Designing a minibinder against a clostridial peptidase C51 domain

The binder covers a patch of helices and loops on a peptidase C51 domain-containing protein from Clostridia. This surface mixes leucine, proline and tyrosine side chains with arginine and histidine, and a 70-residue minibinder meets it mainly through two helices. All structures and binding effects described here come from computation, not experiment.

Target: MCTRIKLAEIAKTEALRPFHGTLLNEESNIQPIVHLFPRWSVEKADRNWCAGFVYYCCMRAGFLFPYSPAECVSCSLAGCGGWEDFAIGDKRIEYHVGNDEKFIPESGDIVLYDRVFINLEHDHIGIVIENKTNTIIVAEGNTFNDNISRILERNKDEHIRAYIRIPNHFSYYQES

Starting binder: RRRRRGGGGMTEKELEEVKVKFNRLLLSEEIEISDDELNAIEEFIAAIRDDYSPEEMMEILEGIVEELKQ

Predicted starting complex, target first:
Amino acid sequence: MCTRIKLAEIAKTEALRPFHGTLLNEESNIQPIVHLFPRWSVEKADRNWCAGFVYYCCMRAGFLFPYSPAECVSCSLAGCGGWEDFAIGDKRIEYHVGNDEKFIPESGDIVLYDRVFINLEHDHIGIVIENKTNTIIVAEGNTFNDNISRILERNKDEHIRAYIRIPNHFSYYQES
Amino acid sequence: RRRRRGGGGMTEKELEEVKVKFNRLLLSEEIEISDDELNAIEEFIAAIRDDYSPEEMMEILEGIVEELKQ
């Protein structure tokens, strides 16, 4: 049974594994993430796998959708822009701008960030583990562009571009 | 669930769904698979895609997963 609660549990466990790309003294362990995306490689994914980590966690949690849904016009779900395209394009998925005072993030929501490593829009992404008053606890791949996964506390500020909420038991193909 | 006539097979959308389900199954069973093994299975799927419905293909792939769990 695929739920956002299960997604949060998976994301927490997997971020603390941790995943890491190529590091000075260690070989990468992100192959299970990379393998979900055709023609991707560890070398190409190094320091670019934050969105791939989110997709990996969704698949581990049992959600069913492809790596590049038809709605993804900018890039696949290996990119933050692909997640935005997907959430805006598939009306079954909730897209909530970051400053929506009526939206309360929950465990298993996806958070999309602006300008947290580089000065670009929607440049980072993570999975909400816990909502707090002024912060969120987030599981992220490639945190701080350091090529490693982490759980960290982030401020609820202007860098949050949006939250994406995938409905529980979501299947893109709507199997009957 | 519909059965195709005239020799079976899958549409491109059905094939995509089968591949996603297979990848999800590998992850849920925590099966470690090499690039070569993954490529071989994908070539196998492509080679027989015209002979089986999505449901039949998933049964075959589930059998492969069970063998890999050993």

Every substitution is made in the binder, and each trial builds on the running best and is compared with it.

1. Is Leu27→Asn/Asp35→Asn/Leu38→Met tolerated without loss of affinity? Leu27, in the first helix, lies against the target's Leu36, Tyr56 and Arg60. In the second helix, Asp35 hydrogen-bonds to the target's His35, and Leu38 rests against it. Result: No, predicted affinity falls sharply, and no reliable complex emerges. A polar amide may suit the largely hydrophobic site at 27 poorly, but any of the three changes could contribute.

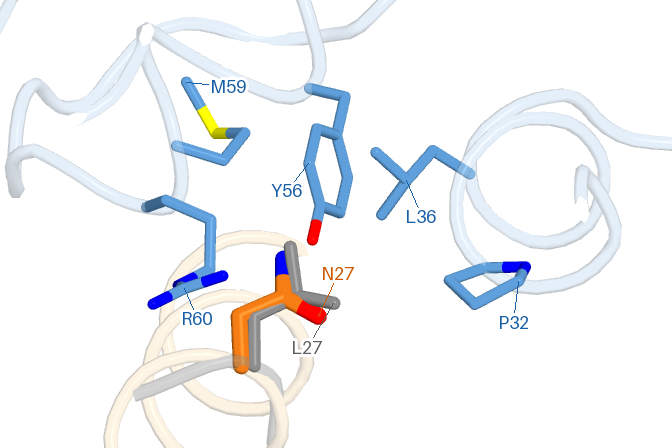
Leu27→Asn is overlaid on the earlier pose near the target's Leu36, Tyr56 and Arg60, with the old side chain gray, the new one orange and target residues blue. The close-ups each come from a single predicted structure, whose polar contacts are dashed; the text follows the consensus of the predictions, so the two can differ.

2. Is Lys13→Glu/Arg24→Lys/Leu27→Met affinity-enhancing, affinity-reducing or neutral? Along the first helix, Lys13 touches the target's Tyr173, and Leu27 occupies the site just described. Arg24 lies against the target's Gly62 and Leu64 and hydrogen-bonds to the Gly62 backbone. Result: Strongly affinity-reducing in the prediction, with the binder's placement uncertain. Lysine may not reproduce arginine's hydrogen bond, though its effect cannot be separated from the charge reversal or the more flexible methionine.

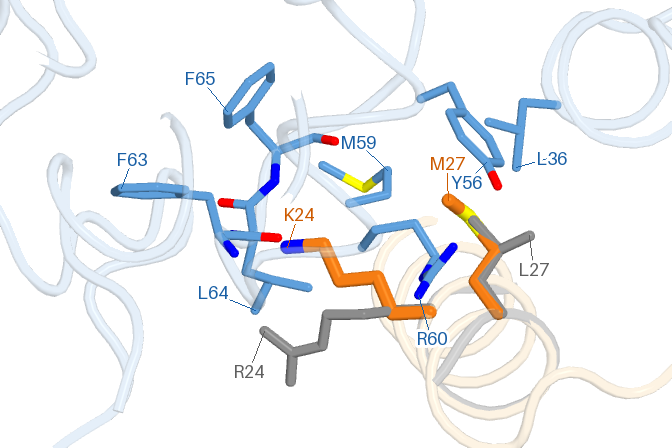
Leu27→Met and Arg24→Lys are overlaid on the earlier pose near the target's Leu36, Tyr56, Arg60 and Leu64.

3. Weaker or stronger: the binder with Ile33→Asn? Ile33 sits in the loop between the two helices and only grazes the target's His35. Result: Much weaker, as modelled, with no dependable binding arrangement. So faint a contact hardly explains this; the loop may need a nonpolar side chain here to keep its shape.

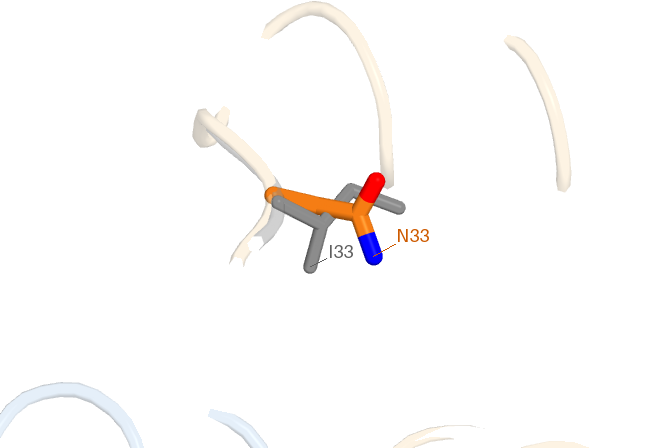
Ile33→Asn is overlaid on the earlier pose, with no target residue near enough to draw.

4. Briefly, what does Lys21→Gly do to binding? Lys21, in the first helix, leans on the target's Leu64. Result: It greatly impairs predicted binding, leaving the complex unresolved. Glycine has no side chain to cover the leucine and also tends to loosen helices, either of which could matter.

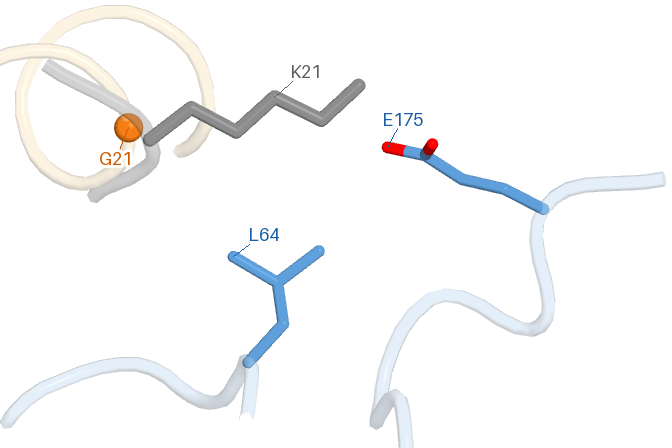
Lys21→Gly is overlaid on the earlier pose beside the target's Leu64 and Glu175.

5. Is Lys21→His likely to strengthen binding? This puts a ring in place of the lysine chain that meets the target's Leu64. Result: No, it is predicted to weaken binding greatly, and the docking is unreliable. Taken with glycine, this suggests that the position benefits from lysine's long, flexible chain or its positive charge.

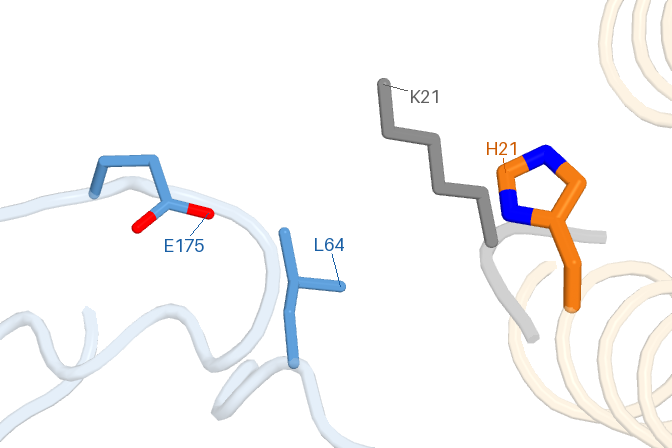
Lys21→His is shown with the target's Leu64 and Glu175.

6. Is Lys13→Arg tolerated without loss of affinity? Lys13 lies early in the first helix, against the target's Tyr173. Result: Yes, and predicted affinity even improves, making this the running best. Arg13 keeps the tyrosine contact, while the binder's Arg24 gains one with the target's Met59. Arginine retains the positive charge, and its flat guanidinium group may sit better against an aromatic ring.

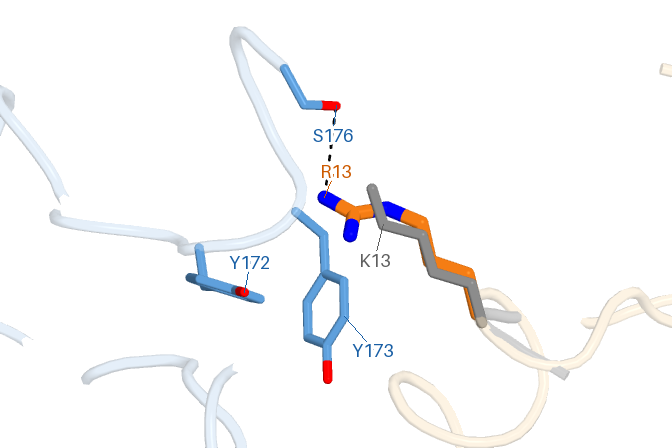
Lys13→Arg is shown with the target's Tyr172, Tyr173 and Ser176.

7. Does Glu42→Val count as affinity-enhancing, affinity-reducing or neutral? Glu42, in the second helix, has no consistent contact with the target. Result: Affinity-reducing by a wide computed margin, with no trustworthy placement of the binder. The contacts offer no explanation.

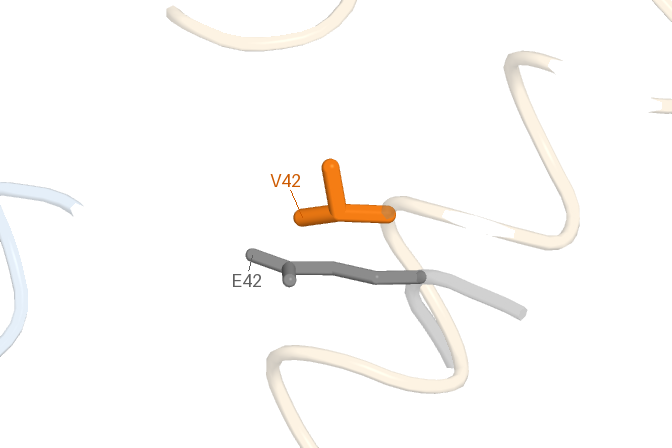
Glu42→Val is shown with no target residue close enough to include.

8. Weaker or stronger: the binder with Arg13→Lys/Glu16→Phe/Glu30→Asp? Arg13 touches the target's Tyr173. Glu16, one helical turn along, hydrogen-bonds to that tyrosine and lies against both it and the target's Pro66. Glu30, in the loop, just brushes the target's Arg60. Result: Far weaker in the prediction, with no clear binding mode. The variant undoes the earlier gain at 13, and phenylalanine cannot make glutamate's hydrogen bond, but each substitution's share is unknown.

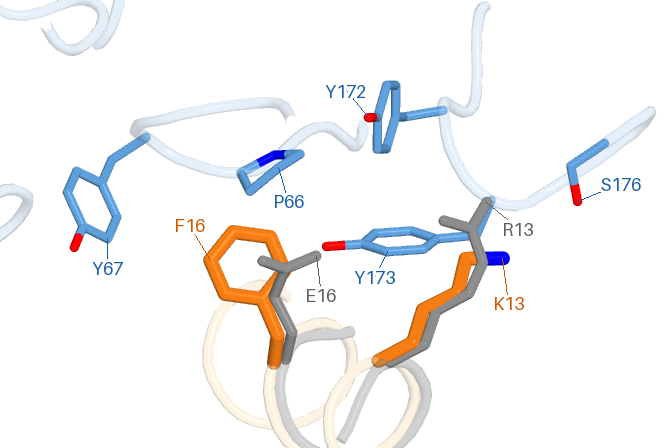
Glu16→Phe and Arg13→Lys are overlaid on the earlier pose near the target's Pro66, Tyr67 and Tyr173.

9. In short, how does Leu27→Phe affect binding? Leu27 nestles among the target's Leu36, Tyr56 and the hydrocarbon stem of Arg60. Result: It severely impairs modelled binding, and the binder's position becomes doubtful. Phenylalanine is hydrophobic too, so the likely difficulty is fitting a larger, rigid ring into a space that suits leucine.

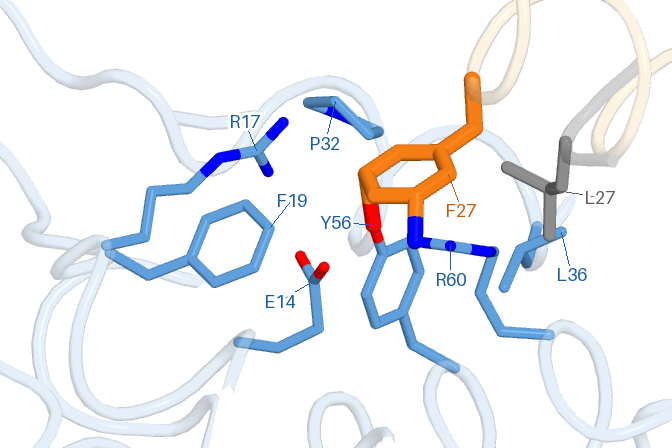
Leu27→Phe is shown among target residues including Pro32, Leu36, Tyr56 and Arg60.

10. Is Leu27→Gln likely to strengthen binding? Glutamine is closer in size to the leucine that meets the target's Leu36, Tyr56 and Arg60, but it is polar. Result: No, a large loss is predicted, without a credible complex. Burying an amide here is probably costly. Together, the variants at 27 suggest that both shape and hydrophobicity matter.

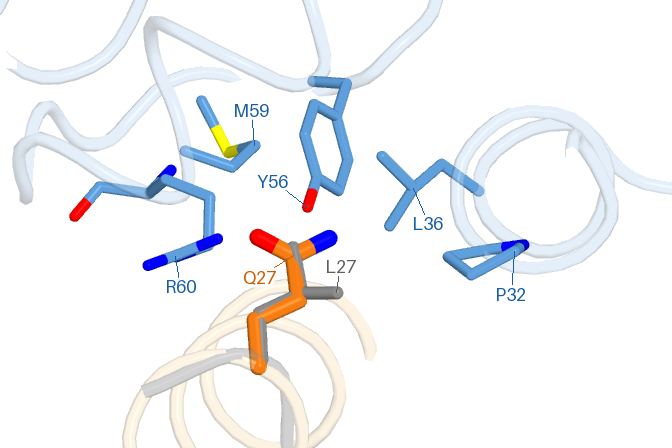
Leu27→Gln is overlaid on the earlier pose near the target's Leu36, Tyr56, Met59 and Arg60.

11. Is Arg13→Phe/Glu16→Ala/Glu32→Asp tolerated without loss of affinity? Arg13 and Glu16 both meet the target's Tyr173, with Glu16 also touching its Pro66. The loop residue Glu32 has no lasting target contact. Result: No, computed affinity drops steeply, and no convincing fit is found. Losing two charged side chains beside the tyrosine may be responsible, although the loop change cannot be excluded.

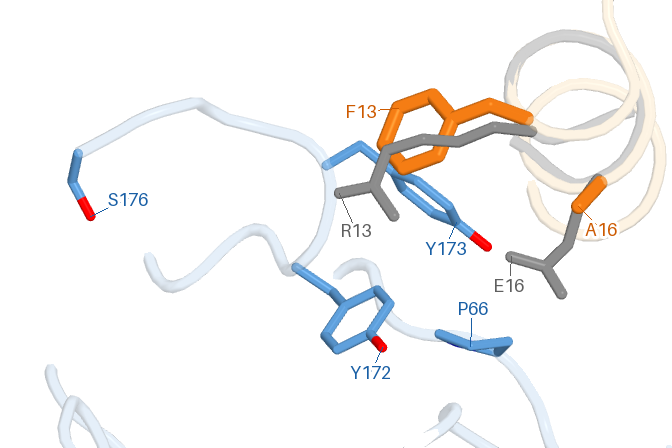
Glu16→Ala and Arg13→Phe are shown with the target's Pro66, Tyr172 and Tyr173.

12. Is Glu30→Asp/Leu38→His/Glu42→Val best classed as affinity-enhancing, affinity-reducing or neutral? Glu30 skims the target's Arg60, Leu38 rests against its His35, and Glu42 makes no regular contact. Result: Affinity-enhancing in the prediction, and all three substitutions enter the running best. Asp30 forms a salt bridge with the target's Arg60, His38 keeps the contact with its His35, and Val42 still lacks a steady partner. The binder's Leu27 gains the target's Met59. The binder's Glu16 now touches and hydrogen-bonds to the target's Tyr67, giving up the Pro66 contact and the hydrogen bond to Tyr173, while Arg13 leaves that tyrosine.

The salt bridge is a plausible source of the gain, but no variant isolates it. Context evidently matters, since Val42 alone and Asp30 in another combination both fare badly.

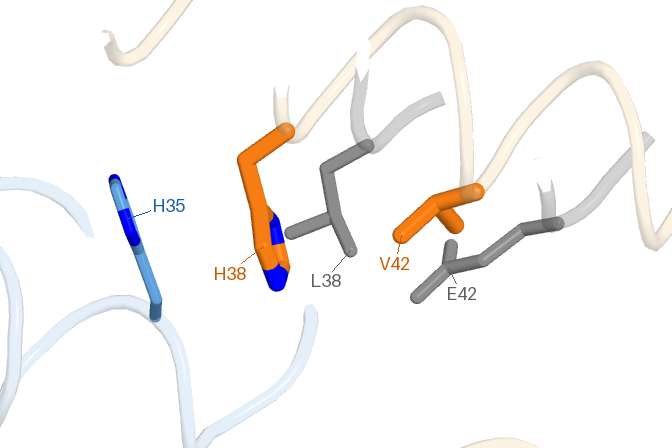
Leu38→His and Glu42→Val are shown with the target's His35.

13. Weaker or stronger: the binder with His38→Trp? His38, in the second helix, sits against the target's His35. Result: Predicted to be much weaker, with the complex poorly defined. This spot accommodates leucine or histidine, so tryptophan's double ring may simply be too bulky.

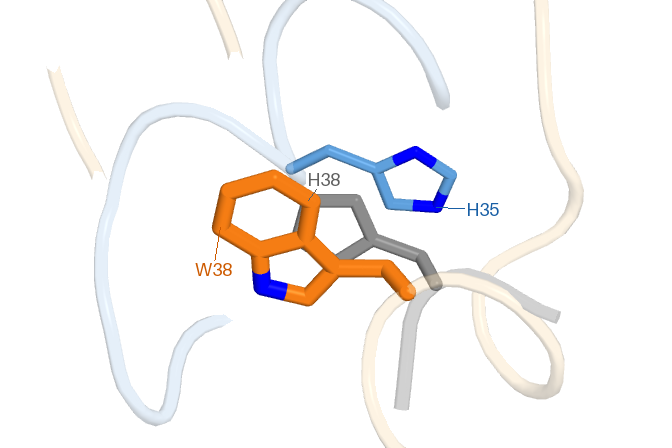
His38→Trp is overlaid on the earlier pose beside the target's His35.

14. Briefly, what does Arg24→Leu mean for binding? Arg24 stretches across the target's Met59, Gly62 and Leu64 and hydrogen-bonds to the Gly62 backbone. Result: It markedly impairs expected binding, and the binder has no secure placement. Leucine is shorter and its side chain cannot donate a hydrogen bond. Since the variant containing lysine here also fares badly, arginine's reach and guanidinium group may both count.

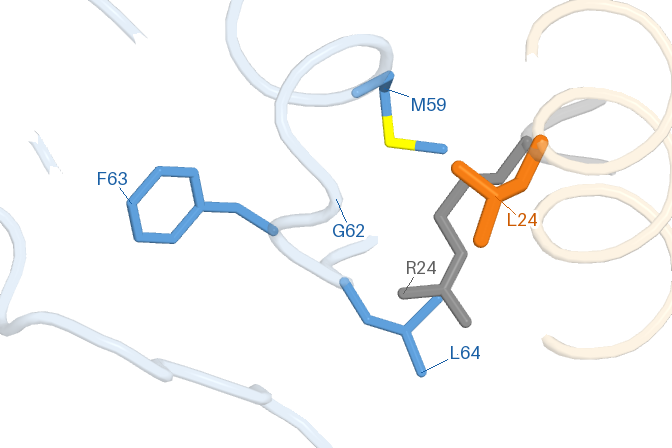
Arg24→Leu is shown with the target's Met59, Gly62, Phe63 and Leu64.

15. Is Ile33→Val likely to strengthen binding? The substitution trims one carbon from the loop residue that grazes the target's His35. Result: Yes, a large gain is predicted, and this becomes the running best. Val33 touches the histidine just as lightly, so that contact does not explain the gain. Unlike asparagine, valine stays nonpolar and branched near the backbone, and its smaller size may let the loop settle better.

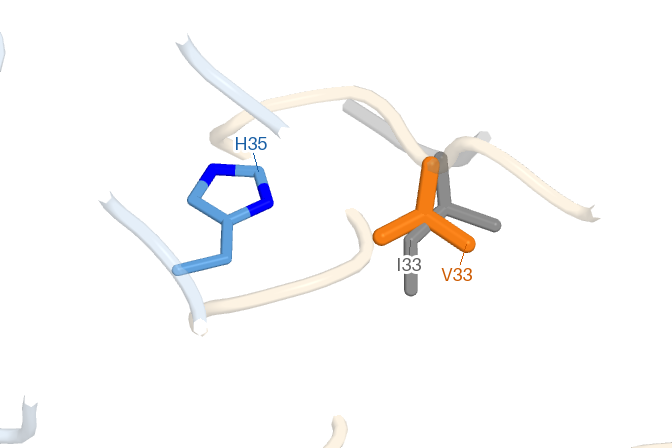
Ile33→Val is shown with the target's His35.

The overall best design carries Lys13→Arg/Glu30→Asp/Ile33→Val/Leu38→His/Glu42→Val. It is predicted to bind far better than the starting binder, with a confidently modelled interface.

Final binder: RRRRRGGGGMTERELEEVKVKFNRLLLSEDIEVSDDEHNAIVEFIAAIRDDYSPEEMMEILEGIVEELKQ

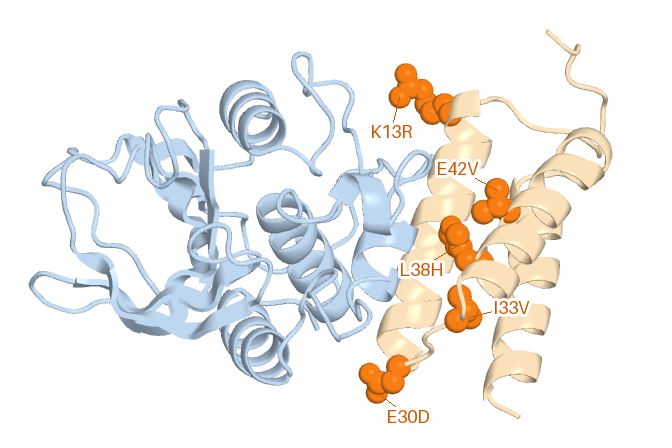
The whole final complex is shown with the target pale blue, the binder pale orange and side chains that differ from the start as orange spheres.

What does this target want from a binder? The predictions favor a first helix with leucine at 27, fitted among the target's Leu36, Tyr56, Met59 and Arg60. They also favor arginine at 24 to reach the target's Gly62 backbone, and lysine at 21 to cover its Leu64. The binder's Glu17, Val20 and Asn23, never varied, extend this face to the target's Tyr173, Met59, Pro66 and Leu36. Arginine at 13 helps when introduced, although neither it nor Glu16 keeps a steady contact in the final model.

In the loop, the favored design has a small nonpolar valine at 33 and two acidic side chains. Asp30 pairs with the target's Arg60, while Glu32 pairs with its Arg17 and touches its Pro32. From the second helix, Asp35 hydrogen-bonds to the target's His35, with the medium-sized His38 alongside.

The predictions argue against a polar or aromatic residue at 27, leucine at 24, glycine or histidine at 21, asparagine at 33, tryptophan at 38, and valine at 42 without its accompanying substitutions.